# Designing a minibinder for a response regulator

The target is a response regulator transcription factor from Erythrobacteraceae, possibly a single domain of it.

Target sequence: MLPTEGIVLVRDEENGEPVRMVRNLADRGAWLPVVATSADPRPGRVVEAIKNGAFDYLRLPLREDRLQKAVVRILEEAQSYILARRKITEARNRIASLSPREREVLDWLTEGRSNKMIAHELRISPRTVEIHRANMMNKLGAHHPAEAVRICIEAGLDDVRQVSAA

Starting binder sequence: MRARRVELDFDADGRVTRQSGRLSEESERWVRDVKSVLFRLFRRRGLGSPPRKVYVIEDESDDDGRPTLVLIIPLA

In silico complex, binder last:
């Protein structure tokens, strides 16, 4: 049984264990900071773990000063970290509820296209675009296009390719 | 594939008062090191009581005999 608050330490045996742990915790609704550890941390593995949501990465054997710094950081930042991870997951779930057409409209909207331009690109009427857009906005819980774009950006925050698209 | 979970309970001085199963020497060292830092940190920083429970997960997945180690430390 997973606690609601705590610290998770995971040994990285080069099989993606830290990333899998972050994913598993998120899937179960448990927003616990994950600290990866390794006897031989490779820079590429460290970067991958951090980019995919690990809170920190420590070398083994654990040095007291390093563990203390990581724990202090977790205690000071854990609430913000938990809220950020929750936001990303919620945004992704809302986007996953869209139909293929609604998703296409969202994608073009994030590129700044008007309804007329979207209708042209999708070879459907502007009225049909308005219907898909209204349904999309309702499923996202968005009241205007800027909110829909923000949700799309939040869903991509763990995707390095698109994080800076603002 | 089955992971084995061991629970450890500690008293206020950091002594183990209950252990639900056997741990590898590596896991025992890991728990000891982490516990020592956490007890010192919580007392010095006035963060309340140090953690009184730790879960250790030893994943028995590989033929190499190297269990995957996960340490879960609930905070009060």
């Amino acid at each position: 049984m997973l606690p609601t608050e705590g610290i998770v330490l995971v040994r990285d045996e080069e099989n993606g264990e830290p990333v899998r742990m972050v994913r598993n915790l998120a899937d179960r609704g448990a927003w616990l900071p994950v600290v990866a550890t390794s006897a031989d941390p490779r820079p590429g593995r460290v970067v991958e773990a951090i980019k995919n949501g690990a809170f920190d990465y420590l070398r083994l054997p654990l040095r007291e000063d390093r563990l203390q710094k990581a724990v202090v950081r977790i205690l000071e930042e854990a609430q913000s970290y938990i809220l950020a991870r929750r936001k990303i997951t919620e945004a992704r779930n809302r986007i996953a509820s869209l139909s293929p057409r609604e998703r296409e409209v969202l994608d073009w909207l994030t590129e700044g296209r008007s309804n007329k331009m979207i209708a042209h690109e999708l070879r459907i009427s502007p009225r049909t675009v308005e219907i898909h857009r209204a349904n999309m906005m309702n499923k996202l819980g968005a009241h205007h296009p800027a909110e829909a774009v923000r949700i799309c950006i939040e869903a991509g925050l763990d995707d390095v390719r698109q994080v800076s698209a603002a | 594939m089955r992971a084995r979970r061991v629970e450890l309970d500690f008293d206020a001085d950091g002594r183990v008062t209950r252990q639900s199963g056997r741990l590898s020497e590596e896991s025992e060292r890991w728990v000891r090191d982490v516990k020592s830092v956490l007890f010192r940190l919580f007392r010095r920083r006035g963060l309340g009581s140090p953690p009184r429970k730790v879960y250790v997960i030893e994943d028995e997945s590989d033929d190499d005999g190297r269990p995957t180690l996960v340490l879960i430390i609930p905070l009060a």

All structures and outcomes here come from computation, and none has been measured.

## The first helix and the C-terminal strand

Will the target be bound less tightly after Leu38Val and Phe42Ile?

Result: Yes, less tightly, by prediction. Both positions lie on the binder's first helix. Leu38 grazes target Val71, Val38 only brushes target Leu9 and Leu67, and neither residue at 42 makes steady contact. Packing is lost elsewhere, including binder Val34 against target Leu9. Two β-branched residues may suit the helix poorly, though their effects cannot be separated.

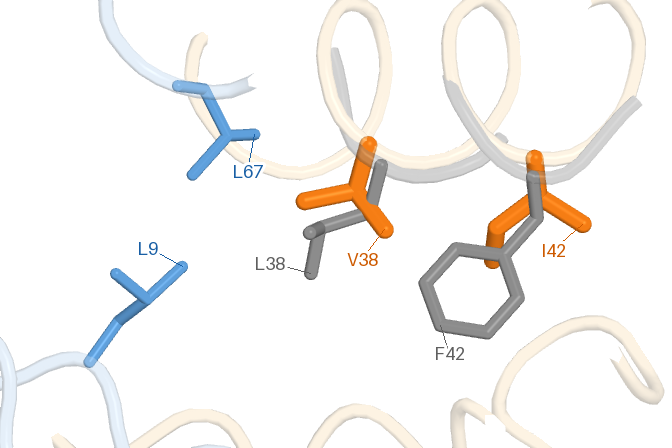
Leu38Val and Phe42Ile near target Leu9 and Leu67, with the old binder overlaid on the new pose and, as in every close-up, old side chains gray, new ones orange and target residues blue. Only one of the repeated predictions is pictured each time, with dashes for its possible hydrogen bonds; the text goes by what most predictions agree on, which may be fewer bonds.

Is the Pro67Asp, Ile73Asn mutant better, worse or tied?

Result: Worse, as modelled. Ile73, on the binder's C-terminal strand, pairs its backbone with target Ile7 and packs against target Leu9; Asn73 trades both for contact with target Glu5. In the preceding loop, Pro67 skims target Glu13, while Asp67 brings a negative charge near target Glu17. Weaker pairing and repulsion could both contribute.

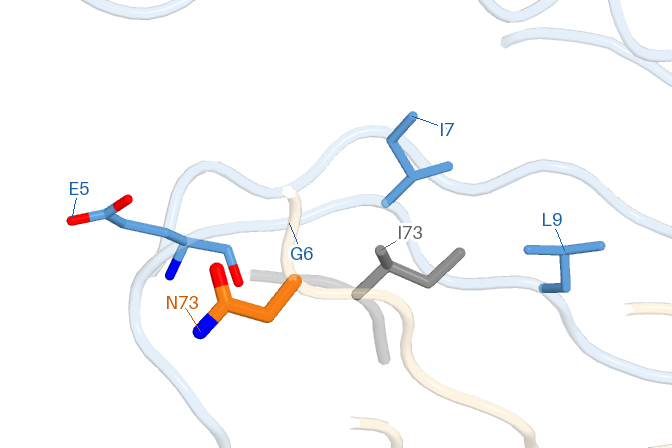
Ile73Asn beside target Glu5, Gly6, Ile7 and Leu9.

Should the Val37Leu, Leu69Ala mutant be considered a downgrade?

Result: No, a predicted upgrade, and it becomes the parent sequence for the next mutants. On the helix, Leu37 keeps valine's contacts with target Glu64 and Leu67 and also reaches target Leu62. On the strand, Ala69 gives up leucine's packing and backbone hydrogen bond with target Arg11. Fuller hydrophobic packing at 37 plausibly outweighs that loss, but neither substitution is tested alone.

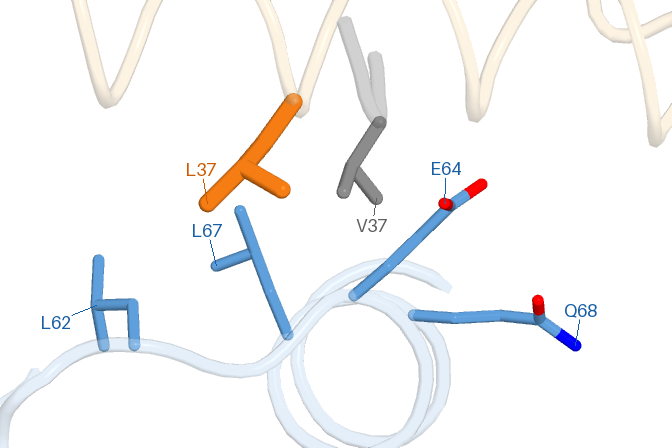
Val37Leu among target Leu62, Glu64, Leu67 and Gln68.

## Along the paired strands

Does Ile73Lys loosen the hold on the target?

Result: Yes, the predicted hold is far looser. Lys73 loses the backbone bond to target Ile7 and only grazes target Glu5 and Gly6. Binder Leu71 also unpairs from target Leu9, while binder residues 68 and 69 take up new partners, as though the strand has slipped. As with asparagine, a polar side chain seems ill suited to this greasy stretch.

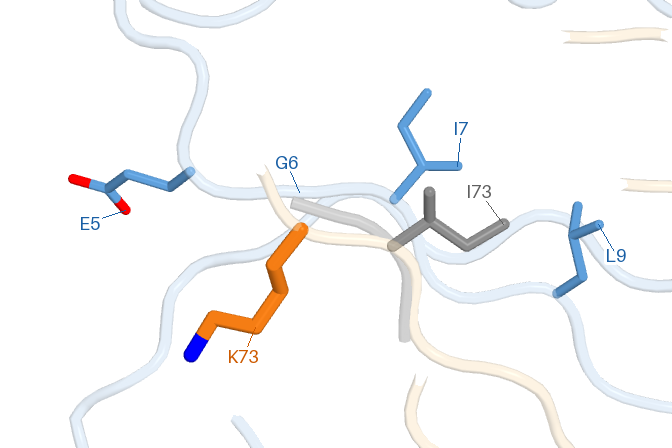
Ile73Lys beside target Glu5, Gly6, Ile7 and Leu9.

Which tag fits Leu75Gly: better, worse or tie?

Result: Worse, and by a wide computed margin. Binder Leu75 bonds to the backbone of target Glu5 and rests on target Gly6 and Ile7. Glycine holds none of this, and binder residues 70 to 72 lose contacts too. The leucine probably pins down this end of the strand.

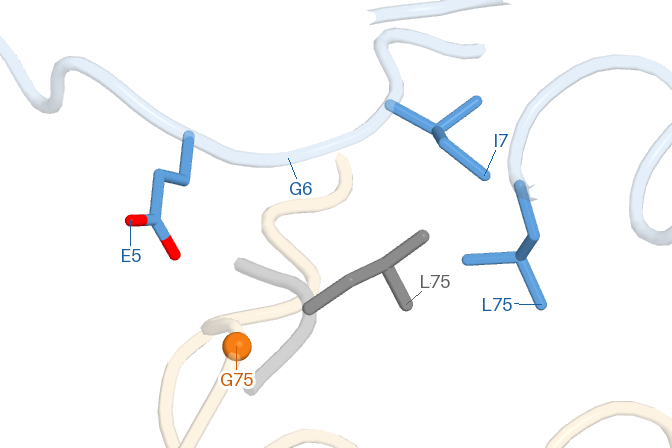
Leu75Gly near the target's Glu5, Gly6, Ile7 and Leu75.

Is Val70Glu a step down from the parent sequence?

Result: Yes, a predicted downgrade. Both side chains lie against target Val10 and Met21, so the contacts alone do not explain it. A likely cost is drawing a carboxylate out of water onto a nonpolar patch.

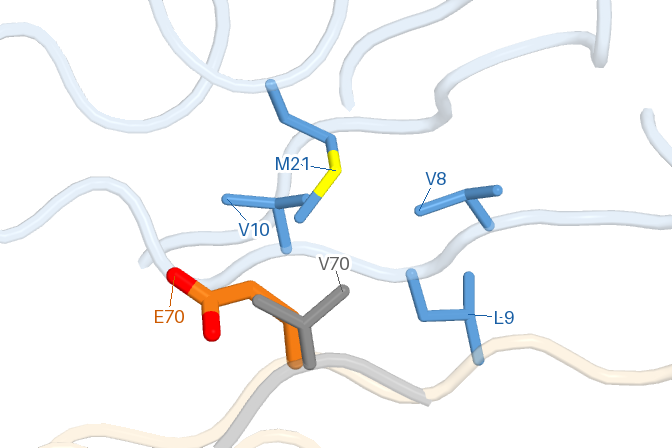
Val70Glu beside target Val8, Leu9, Val10 and Met21.

## The helix face and the neighbouring strand

Will the target be bound less tightly after Leu41Ile and Leu71Phe?

Result: No, about equally tightly in the prediction, so the parent sequence stays. On the helix, Ile41 keeps target Gln68 and exchanges target Val71 for Glu64 and Leu67. On the strand, Phe71 still packs against target Leu9 but loses the backbone bond to it, and binder Leu75 loses its bond to target Glu5. A gain and a loss may be cancelling.

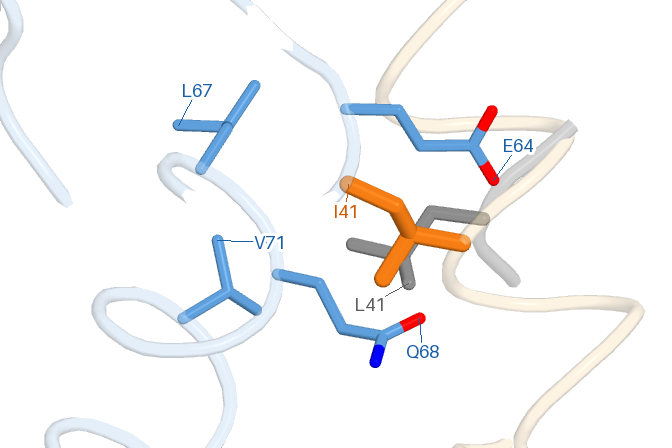
Leu41Ile among target Glu64, Leu67, Gln68 and Val71.

Is the Glu7Gln, Leu41Gln mutant better, worse or tied?

Result: Far worse, as modelled. Glu7, on the binder's first strand, has only a faint contact with target Met1 to lose. Gln41 touches target Glu64 and Gln68 but leaves target Val71. A polar amide between the helices is the likelier culprit, although it is not isolated.

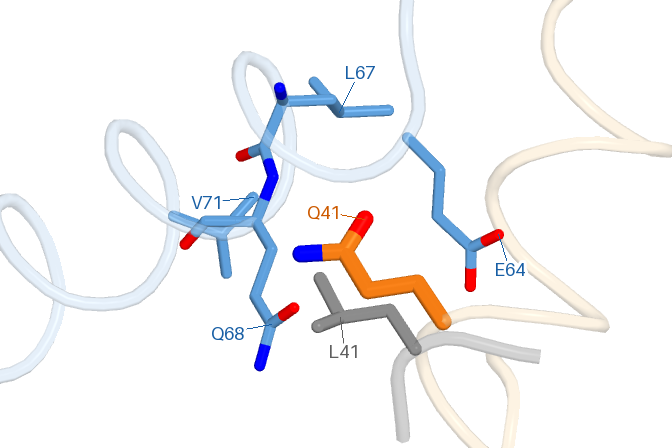
Leu41Gln among target Glu64, Leu67, Gln68 and Val71.

Do Arg40Leu, Ile72Leu and Leu75Arg together amount to a downgrade?

Result: Yes, a large predicted one. Leu40 cannot keep the helix's salt bridge to target Glu64, and Arg75 loses all of leucine's contacts. Binder residue 72 stops packing on target Leu2, Pro3 and Val8 and instead pairs with target Ile7, formerly the partner of binder Ile73. The strand appears out of register, with no single substitution clearly responsible.

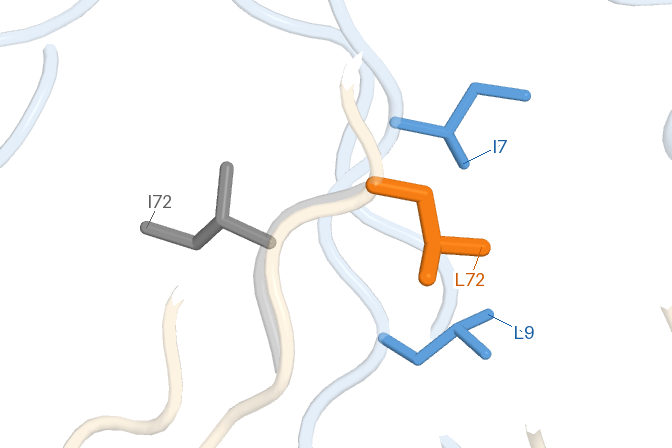
Ile72Leu near target Ile7 and Leu9, with the old binder overlaid on the new pose.

Is binding weaker with Trp30Phe, Arg40Tyr and Val70Phe?

Result: Yes, it is expected to be much weaker. On the helix, Phe30 moves from target Arg11 to Leu9 and Leu60, and Tyr40 touches target Glu64 without a salt bridge. Phe70 leaves target Val10 and Met21 and pairs with target Leu9, while binder Leu75 loses its backbone bond. Lost charge pairing and a displaced strand may both matter.

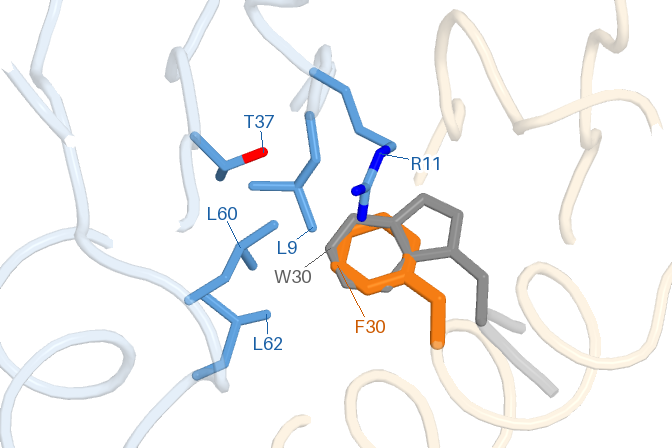
Trp30Phe among target Leu9, Arg11, Thr37, Leu60 and Leu62.

## The loop and the rim around target Arg11

How should the Thr68Gly, Ala69Ile mutant be tagged: better, worse or tie?

Result: Better by prediction, and both substitutions enter the parent sequence. Gly68 gives up only a glancing touch on target Glu13. Ile69 restores the packing and backbone bond with target Arg11 that alanine lacks, and binder Arg66 now meets target Glu13. Isoleucine's preference for strands may help, though glycine's flexibility could share the credit.

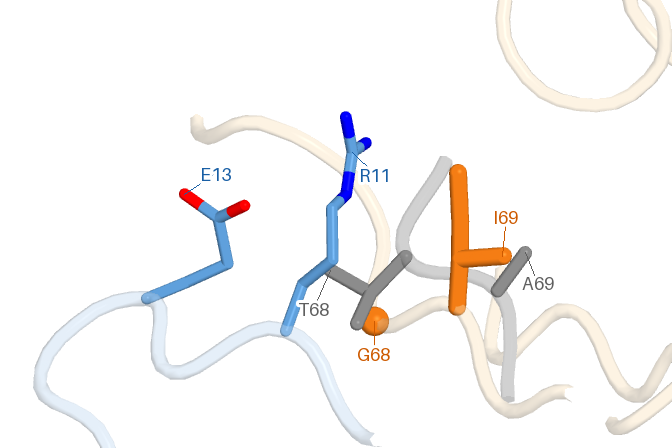
Thr68Gly and Ala69Ile beside target Arg11 and Glu13.

Should Trp30Tyr, Asp64Arg and Pro74Ala count as a downgrade?

Result: No, a computed upgrade, and all three are carried forward. Tyr30 leaves target Leu9, stays against target Arg11 and turns packing on target Thr37 into a hydrogen bond. In the loop, Arg64 replaces a non-contacting aspartate and brushes target Glu13, Glu14 and Asn15, where positive charge should be welcome. Ala74 touches target Pro3 just as proline does. Binder Phe42 and Tyr55 also gain contacts with target Leu75 and Met1, respectively. No one substitution can claim the gain.

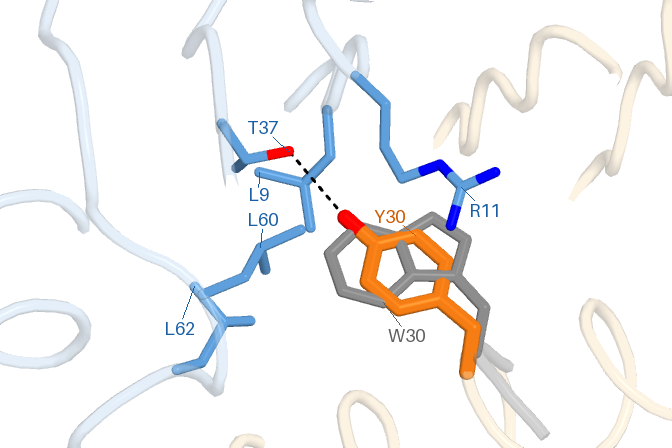
Trp30Tyr among target Leu9, Arg11, Thr37, Leu60 and Leu62.

Will the target be held less tightly after Arg44Tyr, Asp62Gln and Leu71Phe?

Result: Yes, far less tightly in the model. Tyr44 forfeits another of the helix's salt bridges to target Glu64, and binder Arg45 loses a hydrogen bond to target Gln68. Gln62 in the loop gains a bond to target Asn15, and Phe71 keeps leucine's contacts with target Leu9. The lost salt bridge is a plausible but unproven cause.

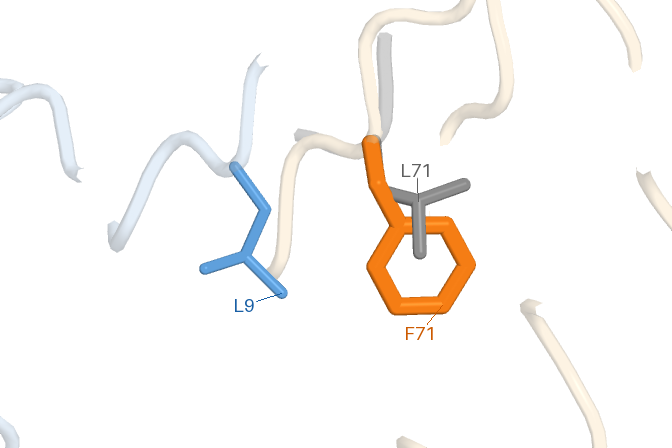
Leu71Phe beside target Leu9.

## Helix packing and the strand's tip

Is Leu41Ile on its own better, worse or tied?

Result: Better, as computed, and it joins the parent sequence. Ile41 keeps target Leu67 and Gln68 and adds target Glu64. The gain comes even though binder Tyr30 loses its contacts with target Arg11 and Thr37, and binder Arg45 its hydrogen bond. Isoleucine's shape apparently fits this helix surface well. Phe71 may have masked that in the earlier tie, although the parent sequence has since changed.

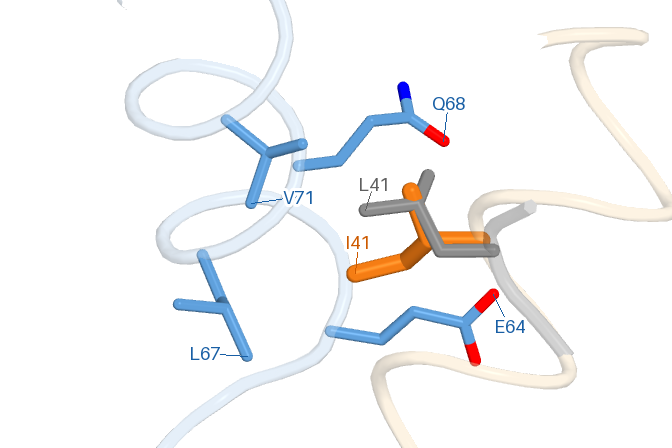
Leu41Ile among target Glu64, Leu67, Gln68 and Val71.

Is Leu75Ser a downgrade from the parent sequence?

Result: Yes, a steep one in the prediction. Serine loses the backbone bond to target Glu5 and the packing along target Glu5, Gly6 and Ile7. Binder Ile73, Ala76 and Tyr55 shed contacts as well. Taken with glycine, this suggests that the backbone pairing depends on a sizeable hydrophobic side chain.

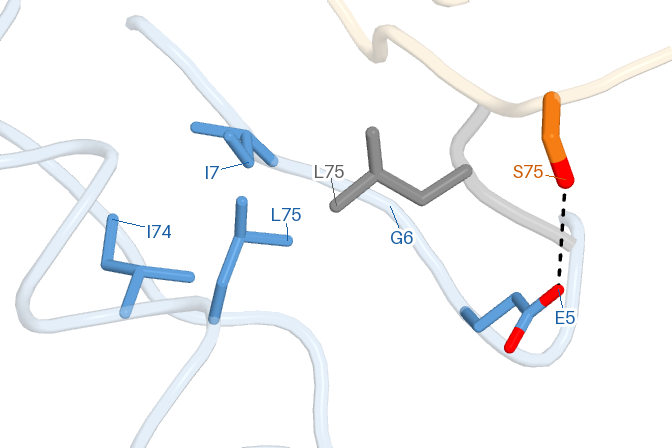
Leu75Ser near the target's Glu5, Gly6, Ile7, Ile74 and Leu75.

Does Ala76Gly weaken binding?

Result: No, predicted binding is about the same, and the parent sequence keeps alanine. The binder's terminal residue loses its backbone bond and packing with target Glu5, but nothing else is disturbed. The very tip can apparently fray at little cost.

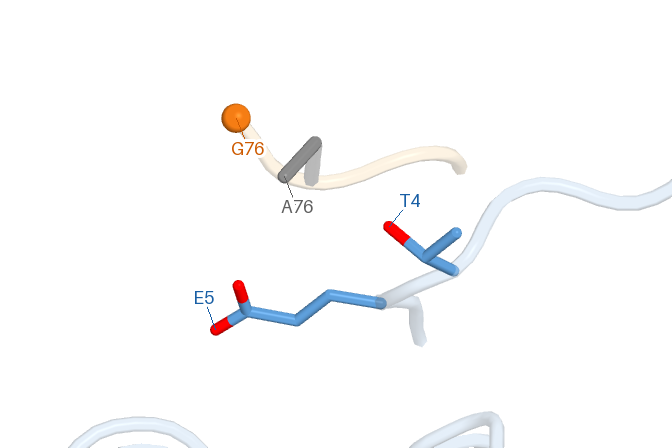
Ala76Gly beside target Thr4 and Glu5.

Which tag suits the Arg40Asn, Phe42Val mutant: better, worse or tie?

Result: Much worse, as modelled. Short, neutral Asn40 only grazes target Glu64, and Val42 loses the ring's contacts with target Val71 and Leu75. Binder Tyr30 regains target Arg11 and Thr37, but that does not make up the difference. Either loss on the helix could matter.

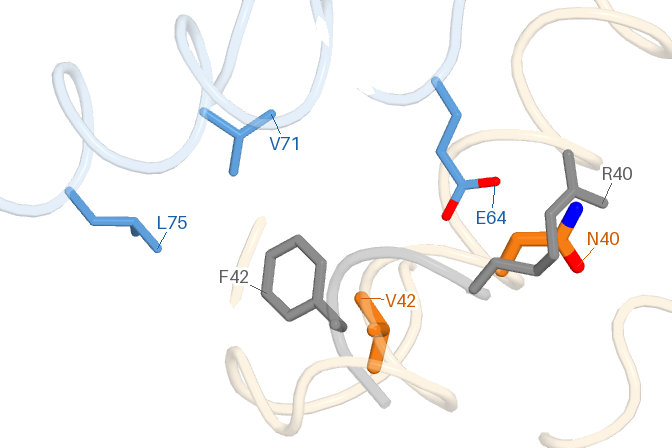
Arg40Asn and Phe42Val near target Glu64, Val71 and Leu75.

Should the Leu47Val, Leu71Phe, Leu75Arg mutant be considered a downgrade?

Result: Yes, a severe predicted downgrade, with the binder shifting position. Val47, in the loop after the helix, scarcely reaches the target Leu75 that leucine rests on. Phe71 leaves target Leu9 for Leu2, binder Arg75 only brushes target Glu5, and binder Ile69 unpairs from target Arg11. This fits the other losses seen on replacing binder Leu75, though all three substitutions may contribute.

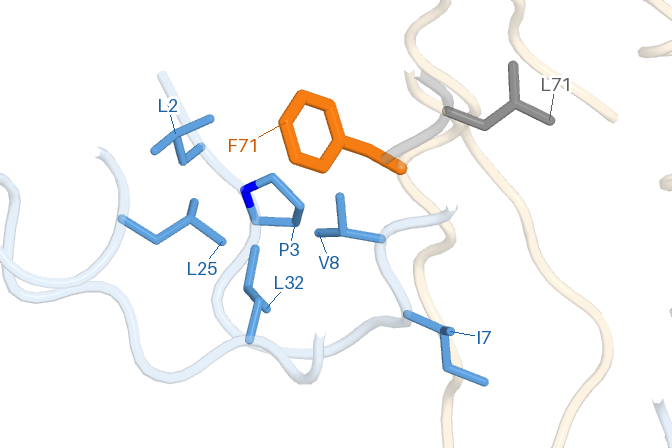
Leu71Phe with target Leu2, Pro3, Ile7, Val8, Leu25 and Leu32, the old binder overlaid on the new pose.

## The whole interface

The best design carries Trp30Tyr, Val37Leu, Leu41Ile, Asp64Arg, Thr68Gly, Leu69Ile and Pro74Ala. It is predicted to bind far better than the starting binder, with a confidently modelled interface.

Final binder sequence: MRARRVELDFDADGRVTRQSGRLSEESERYVRDVKSLLFRIFRRRGLGSPPRKVYVIEDESDDRGRPGIVLIIALA

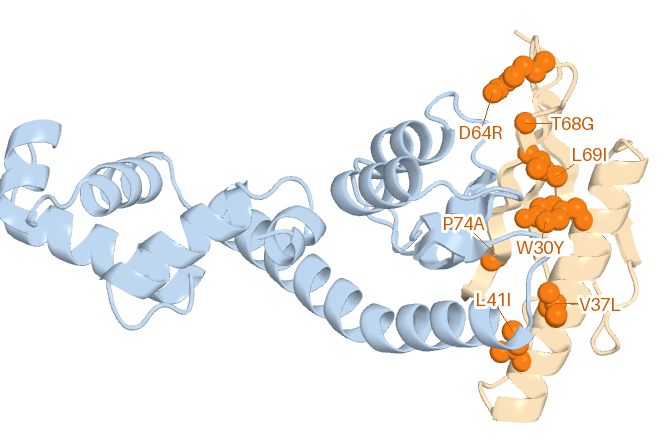
The final complex, with the target pale blue, the binder pale orange and side chains that differ from the start as orange spheres.

The predictions favor a binder strand paired with target residues 5 to 11 and lined with aliphatic side chains. Binder Ile69, Leu71, Ile73 and Leu75 bond to the backbones of target Arg11, Leu9, Ile7 and Glu5, respectively. Between them, binder Val70 covers target Val10 and Met21, and binder Ile72 covers target Pro3 and Val8. Position 76 tolerates glycine.

On the binder's helix, they favor Leu37 and Ile41 against the target surface around Leu67, with Phe42 and the nearby Leu47 reaching target Leu75. Charges sit at the rim: binder Arg40 and Arg44 pair with target Glu64, binder Glu26 pairs with target Arg11, and binder Arg64 lies by target Glu13. Binder Tyr30 is retained but has no steady contact in the final model.

The clearest things to avoid, by these predictions, are glutamate at binder position 70, lysine at 73, and glycine or serine at 75. Evidence from combined substitutions also argues against a polar residue at 41, removing the arginines at 40 and 44, aromatic rings at 70 or 71, and added negative charge in the loop facing the target's glutamates.